# A minibinder against a Streptomyces PucR family regulator

The starting design was an 85-residue minibinder that laid three helices against a largely helical surface of its target, a PucR family transcriptional regulator from an unclassified Streptomyces.

Target sequence, possibly a single domain: MRLEPERRVFAVAELRVPQLVAMAVRQERARCAEALLSGLHEREDWPVLRETLVAWAECGFQLVGTARRLAVHRNTLLYRLAKIEELSTRDVRDPRTAMALYLACLADAL

Starting binder: QSVLDLLKKLAKNDDGGSDKDFIKAVKEFAKKIIKKLKKKKSEKLIGIAESLKAPIAKAFEDEKDPDIAKEAEKVVKELEEAINN

In silico complex, binder last:
Amino acid sequence: MRLEPERRVFAVAELRVPQLVAMAVRQERARCAEALLSGLHEREDWPVLRETLVAWAECGFQLVGTARRLAVHRNTLLYRLAKIEELSTRDVRDPRTAMALYLACLADAL
Amino acid sequence: QSVLDLLKKLAKNDDGGSDKDFIKAVKEFAKKIIKKLKKKKSEKLIGIAESLKAPIAKAFEDEKDPDIAKEAEKVVKELEEAINN
Repeated sequence: MRLEPERRVFAVAELRVPQLVAMAVRQERARCAEALLSGLHEREDWPVLRETLVAWAECGFQLVGTARRLAVHRNTLLYRLAKIEELSTRDVRDPRTAMALYLACLADAL
Repeated sequence: QSVLDLLKKLAKNDDGGSDKDFIKAVKEFAKKIIKKLKKKKSEKLIGIAESLKAPIAKAFEDEKDPDIAKEAEKVVKELEEAINN
């Protein structure tokens, strides 16, 4: 057996090469998602910020619909989006940027 | 896997990634969802696939490259088909 990190089959009994590759890919995916969400993922209020990002994308990047879905005033939503922008150093109002953050939020569902 | 690396480049501050790289990352993410749905239909995966349609459509709504716009439409259609199959 090879001693590369993705090939630690003896530490986990009879893992086969495909299973070792899948474990390495999962760890790389978690690192990449954490990098995209850096500055956000570590926060105590991350559940609120994540919910905001998800609703923002799923409501088509529209203030009124998103605020309604989150059951908050539009000014509360604007505050949360501005916080996400400051913490992530990204323009969350740009749909493609917001889409990238949204997909990072969904990555752990896979 | 390379999907997340592409998204990282597109989101971080890459001068970057062409619109082709972005649609490629979106397609790869959608393909992973579709593959999992074909393997085992769960309410969670159906919900994710359903929820992806609107933001993908919106992110490419004003796309000027007809090939990229068509690819985005195809991704949404493939998600819909996987949900309904």

All structures and outcomes here were computed, and none was measured.

On binder helix 1, L4 lay against target R29, C32 and A107, and L7 against target A100 and L103. Helix 2 set F29 on three target leucines, L103, L106 and L110. On helix 3, L52 met target Y102 and L106, while P55 nestled among target A57, F61, M99 and Y102. Binder D19 and E63 both formed salt bridges with target R96.

Each step made substitutions in the best binder so far, the incumbent, and was judged against it.

## Step 1: I to Y at position 48, L to I at position 52

With these substitutions, predicted binding appeared diminished. On helix 3, Y48 reached target L106 and L110, where isoleucine had only grazed L106. However, I52 kept target Y102 while losing L106, and binder I33 left target L110. The pair seemed to trade existing packing for new, and it was dropped.

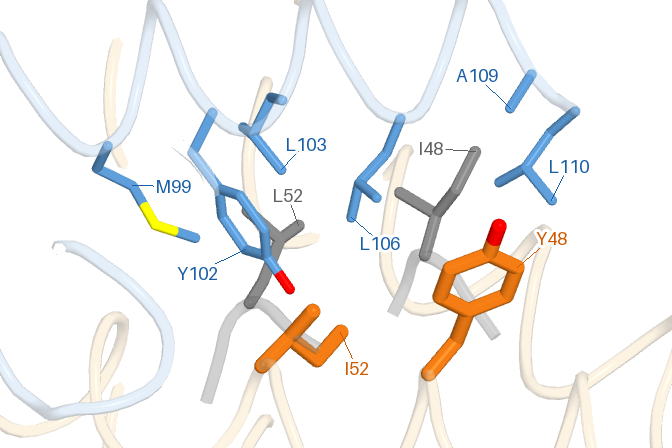
Binder I to Y at position 48 and L to I at position 52, with old side chains gray, new ones orange, and target residues, including Y102, L106 and L110, blue. Only one of the repeated predictions is pictured each time, with dashes for its possible hydrogen bonds; a bond that most other predictions lack is treated as absent in the text.

## Step 2: K to P at position 44

Modelled target engagement was reduced, so the starting design stayed. Lysine had brushed target A109, whereas proline made no lasting contact. Binder A11 gained target L36, but binder I33 lost target L110. Proline restricts the backbone and may have disturbed helix 3.

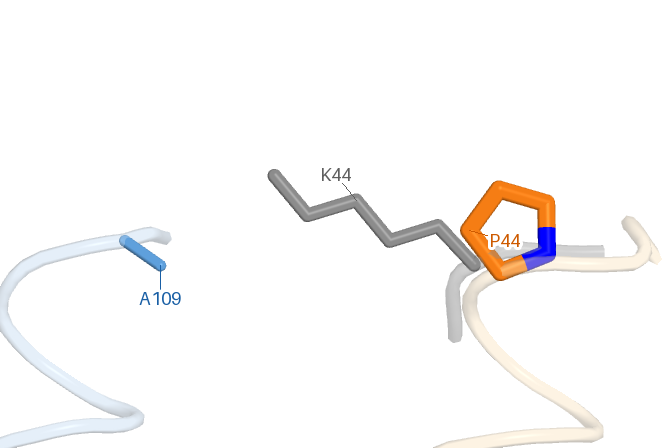
K to P at position 44, beside target A109.

## Step 3: K to E at position 8, D to S at position 19

The computed effect on binding was favorable, and this variant became the incumbent. On helix 1, K8 had rested on target A35 and L36, which E8 only skimmed. On helix 2, S19 replaced the salt bridge to target R96 with a hydrogen bond. These lighter contacts did not explain the gain, and neither substitution was tested alone.

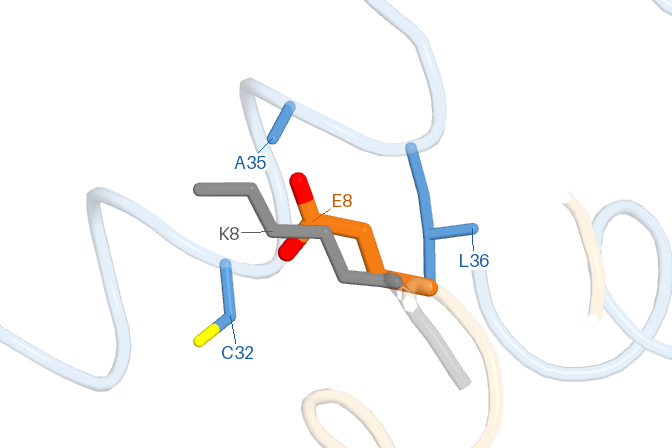
K to E at position 8, near target C32, A35 and L36.

## Step 4: K to E at position 12, F to L at position 29

The substitutions greatly reduced predicted affinity and were discarded. Position 12, on helix 1, had no stable target contact either way. F29 had spanned target L103, L106 and L110, but L29 merely grazed L103. The smaller side chain probably left this hydrophobic patch poorly covered, although the charge reversal may also have mattered.

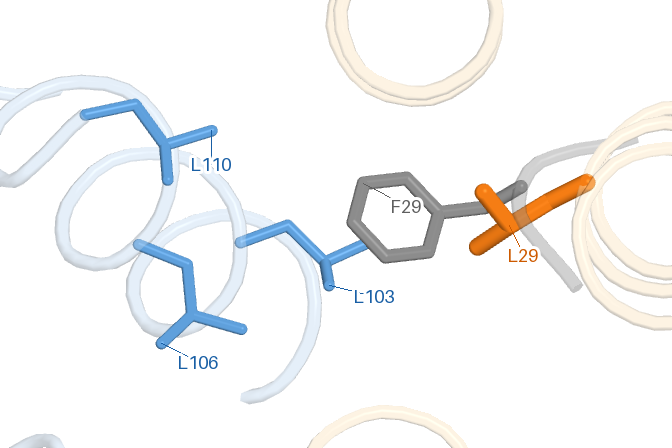
F to L at position 29, facing target L103, L106 and L110.

## Step 5: K to R at position 36, F to L at position 60

Once these were made, the binder was expected to grip far more loosely than the incumbent. R36, on helix 2, lost lysine's faint touch on target L110, and L60, on helix 3, lost phenylalanine's packing against target R96. Helix 3 also gave up contacts with target F61 and M99 and a backbone hydrogen bond to R96, which gains at target Y102, L106 and L110 apparently could not offset.

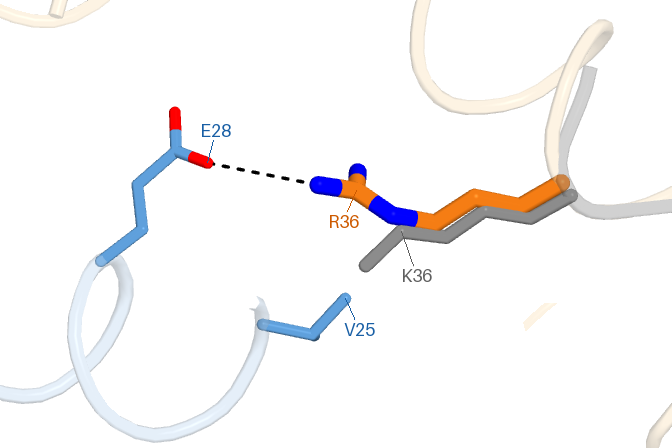
K to R at position 36, with target V25 and E28 and the old binder overlaid on the new pose.

## Step 6: F to I at position 29, S to L at position 51

In the presence of this pair, modelled binding appeared sharply diminished. Position 51, on helix 3, lay against target E58 before and after. I29 retained only L103 of the three target leucines, and the pose shifted, with binder L10 meeting target A100. Isoleucine presumably lacked the ring's reach.

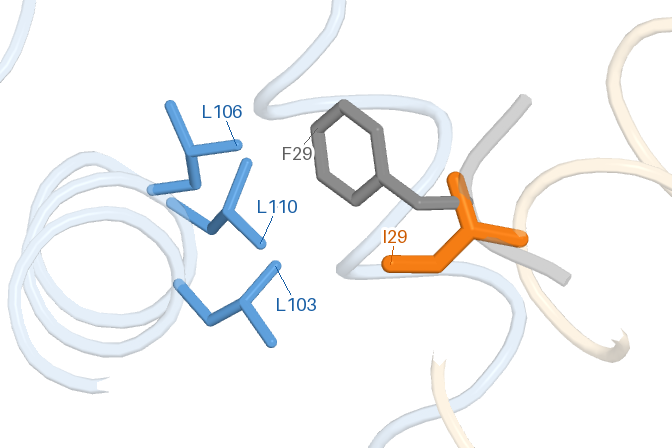
F to I at position 29, with target L103, L106 and L110.

## Step 7: Q to W at position 1, F to W at position 29

Predicted engagement fell far below the incumbent's. At the binder's N terminus, W1 lost glutamine's contact with target R29, while W29 held only target L103. The binder moved, its L10 gaining target R90 and A100 and its L7 losing target L103. A larger ring covered less of the patch, suggesting that shape mattered more than bulk.

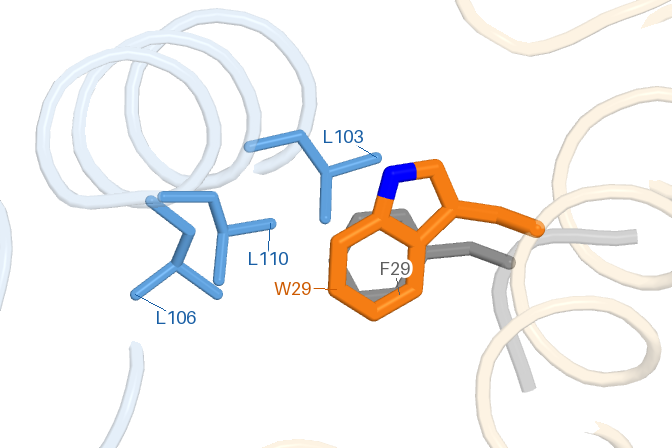
F to W at position 29, opposite target L103, L106 and L110.

## Step 8: K to Y at position 44, F to Y at position 60

The computed effect was strongly unfavorable. Y44 exchanged a glancing contact with target A109 for packing on L110, Y60 stayed against target R96, and binder K58 gained target G60. Nothing in these contacts accounted for the loss, a reminder that added contacts need not improve a design.

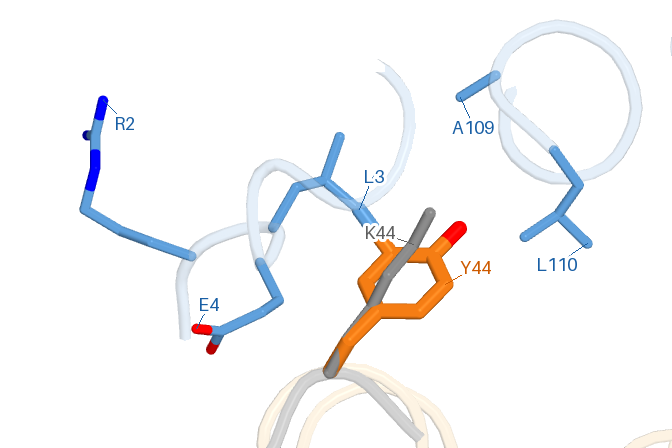
K to Y at position 44, with target A109 and L110 and the old binder overlaid on the new pose.

## Step 9: K to M at position 44, L to D at position 52

This pair cut predicted affinity severely, leaving the step 3 design in place. Previously K44 had brushed target A109 and L52 had rested on target Y102. The variant could not be placed reliably, so its contacts were unknown. The cost of burying aspartate's charge on a hydrophobic surface was a plausible cause.

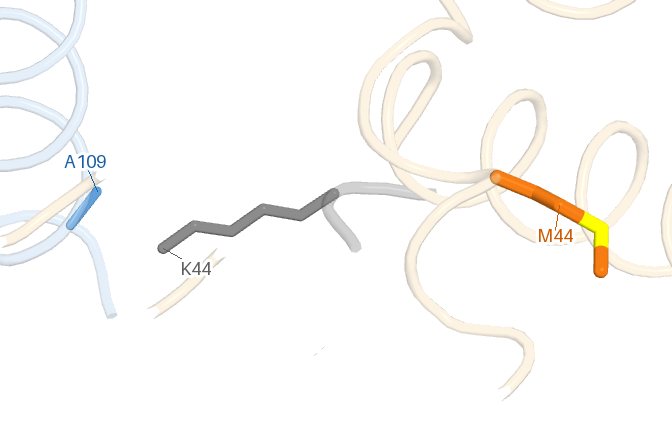
K to M at position 44, near target A109, with the variant overlaid on the earlier pose.

## Step 10: N to F at position 13, A to L at position 54

With both made, the binder was expected to grip more tightly, and it became the incumbent. On helix 3, A54 had scarcely reached target E58, whereas L54 packed against target C59 and G60, and binder K58 also gained G60. Position 13, on helix 1, had no persistent contact in either model. Leucine's longer reach toward the target loop offered an explanation, though its contribution was not isolated.

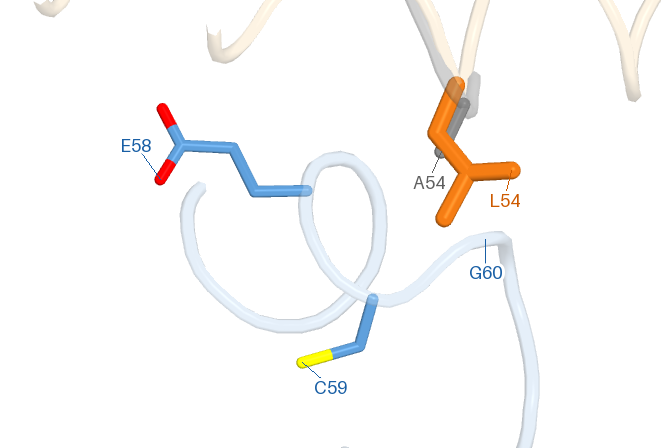
A to L at position 54, beside target E58, C59 and G60.

## Step 11: L to T at position 7

Predicted binding appeared unaffected, and leucine stayed. In the incumbent, L7 lay on target L36. Threonine kept that contact and added target C32, suggesting that this helix 1 site could accept a smaller, partly polar residue.

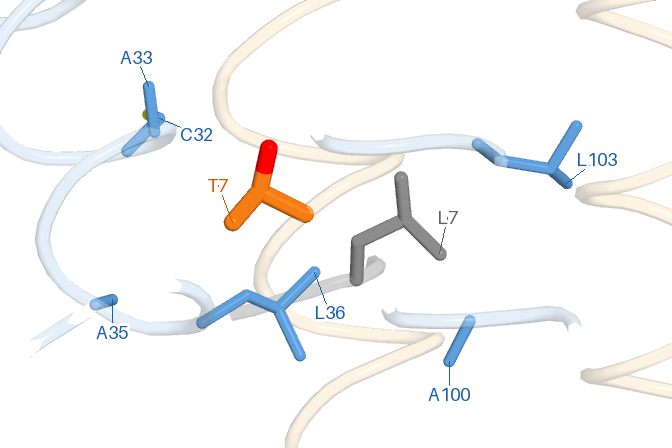
L to T at position 7, near target C32 and L36.

## Step 12: L to Y at position 52, E to D at position 63

Modelled engagement was reduced relative to the incumbent. Y52 extended from target Y102 to M99 and L103, while binder I56 lost target M99. In the binder's loop, D63 preserved the salt bridge to target R96. Crowding by tyrosine or a strained, shorter bridge could have been responsible.

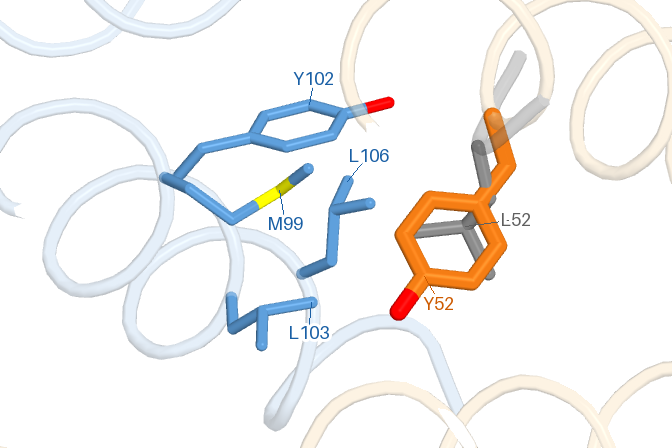
L to Y at position 52, among target M99, Y102, L103 and L106.

## Step 13: A to I at position 59

The computed effect was essentially null, so alanine remained. On helix 3, I59 traded a backbone hydrogen bond to target R96 for packing on target F61, P95 and M99. Other contacts also changed: binder G17 gained a hydrogen bond to target R96, for example, while binder F60 left it. Gains and losses seemed to cancel.

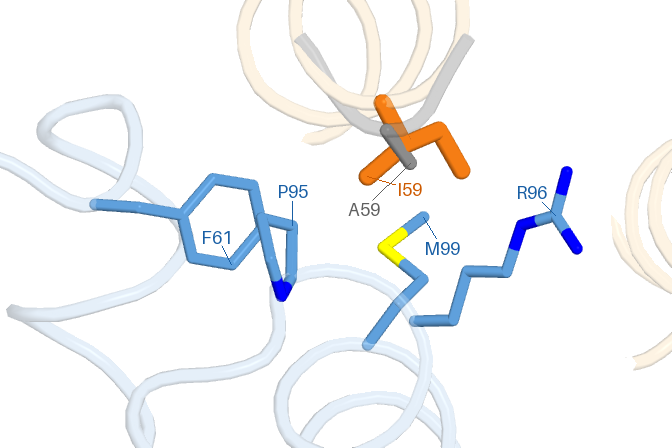
A to I at position 59, with target F61, P95, R96 and M99.

## Step 14: F to L at position 22

The substitution enhanced predicted affinity and was carried forward. On helix 2, L22 kept target R96 and M99 and added A100. Binder V3, L4 and L7 gained target L110, E28 and C32, respectively, while helix 3 shed some packing on target R96 and M99. The smaller, still hydrophobic side chain may have let helix 1 settle more closely.

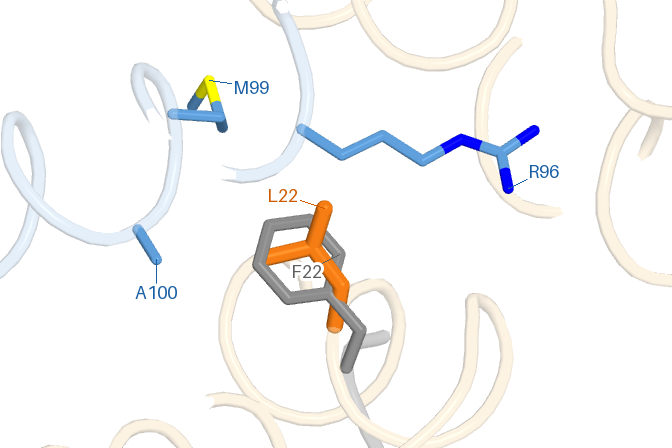
F to L at position 22, against target R96, M99 and A100.

## Step 15: F to D at position 29

After this substitution, the binder was expected to hold on more loosely than the new incumbent. D29 formed a salt bridge with target R29 and still touched target L103 and L110, but lost L106. Every replacement of F29 had lost that contact, and this unpaired one gave the most direct evidence for keeping phenylalanine.

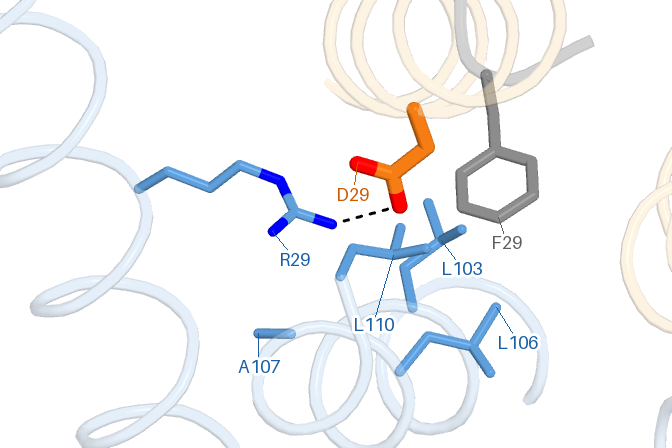
F to D at position 29, with target R29, L103, L106 and L110.

## Step 16: L to V at position 52, I to Y at position 56

With this pair on helix 3, predicted binding appeared weakened. V52 kept target Y102, and Y56 pressed on target M99, which isoleucine had only brushed. Binder P55 also gained target M99, but binder V26 lost it. Competition around that methionine, or valine's lower helix propensity, may have outweighed the gains.

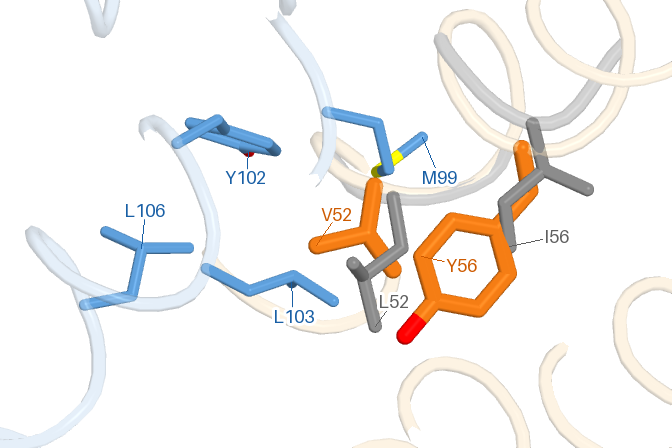
L to V at position 52 and I to Y at position 56, near target M99 and Y102.

## Step 17: L to Y at position 7, L to Y at position 52

Modelled engagement was comparable to the incumbent's, and neither substitution was kept. Y7 moved from target R29 and C32 to A33 and A107 and hydrogen-bonded to target D108. Y52 again added target M99 and L103 to Y102. Binder V3 and L4 lost contacts, perhaps offsetting these additions.

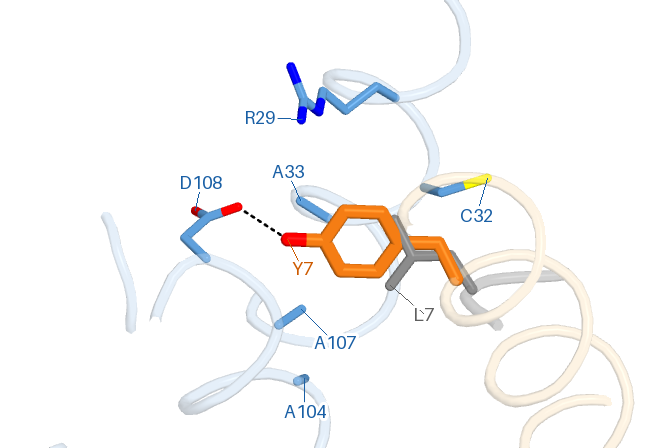
L to Y at position 7, among target R29, C32, A33, A107 and D108.

## Step 18: F to Y at position 13

The predicted effect was negligible, and phenylalanine stayed. By now F13 lay against target R96, T97 and A100, whereas Y13 had no stable contact. The unchanged outcome suggested that this packing was dispensable or compensated elsewhere, as binder L7 moved from target C32 to A104.

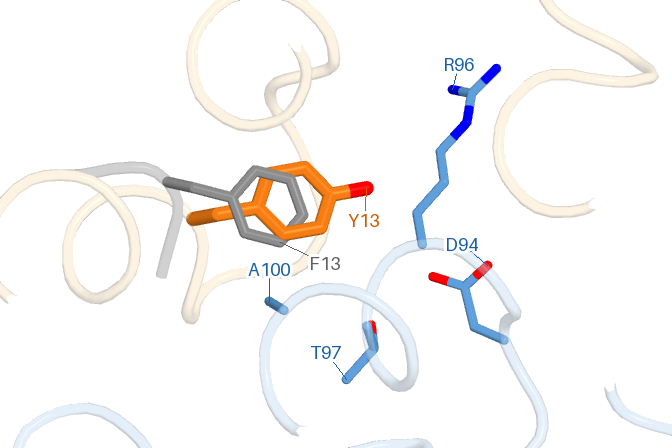
F to Y at position 13, near target R96, T97 and A100.

## Step 19: L to E at position 4

The substitution was about neutral for predicted affinity and was not retained. L4 had packed against target E28 and R29, while E4 formed a salt bridge with that arginine. At this charged site, an ion pair seemed to serve about as well as nonpolar packing.

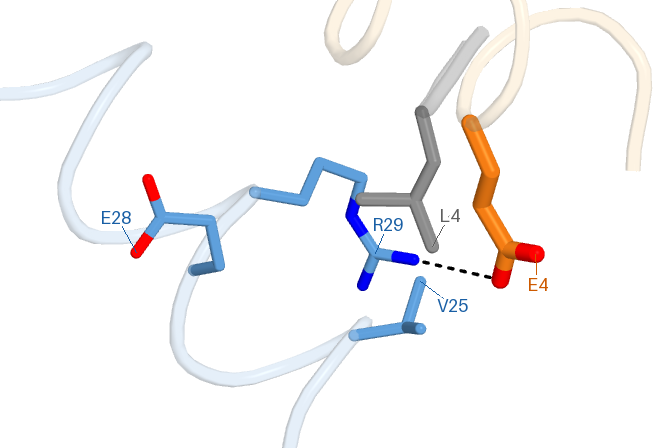
L to E at position 4, beside target V25, E28 and R29.

## The final design

The best design came from step 14. It carried K to E at position 8, N to F at position 13, D to S at position 19, F to L at position 22 and A to L at position 54. Its predicted binding was far better than the starting design's, and its interface was modelled with confidence.

Final binder: QSVLDLLEKLAKFDDGGSSKDLIKAVKEFAKKIIKKLKKKKSEKLIGIAESLKLPIAKAFEDEKDPDIAKEAEKVVKELEEAINN

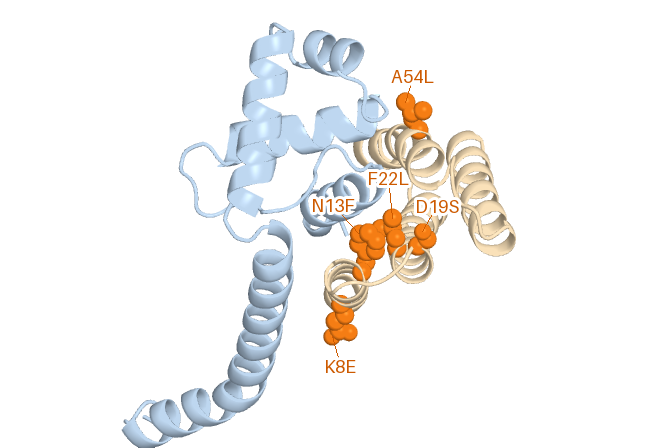
The final complex, with the target pale blue, the binder pale orange and side chains that differ from the start as orange spheres.

## What this target wanted from a binder

The predictions favored phenylalanine at binder position 29, spanning target L103, L106 and L110, and leucine over phenylalanine at position 22, against target R96, M99 and A100. On helix 3 they favored keeping L52 on target Y102 and, as part of a pair, placing L54 on target C59 and G60. Binder L10 and P55 also packed broadly but were never varied.

Around target R96, the preferred design offered polar partners, a hydrogen bond from binder S19 and a salt bridge from binder E63. Binder positions 4, 7, 13 and 59 tolerated the alternatives tried.

The predictions argued against replacing binder F29 or putting proline at position 44. Less certainly, because the substitutions came in pairs, they disfavored other replacements of binder K44, a negative charge at position 52 and the loss of binder F60. Overall, they favored well-fitted hydrophobic side chains over added bulk alone.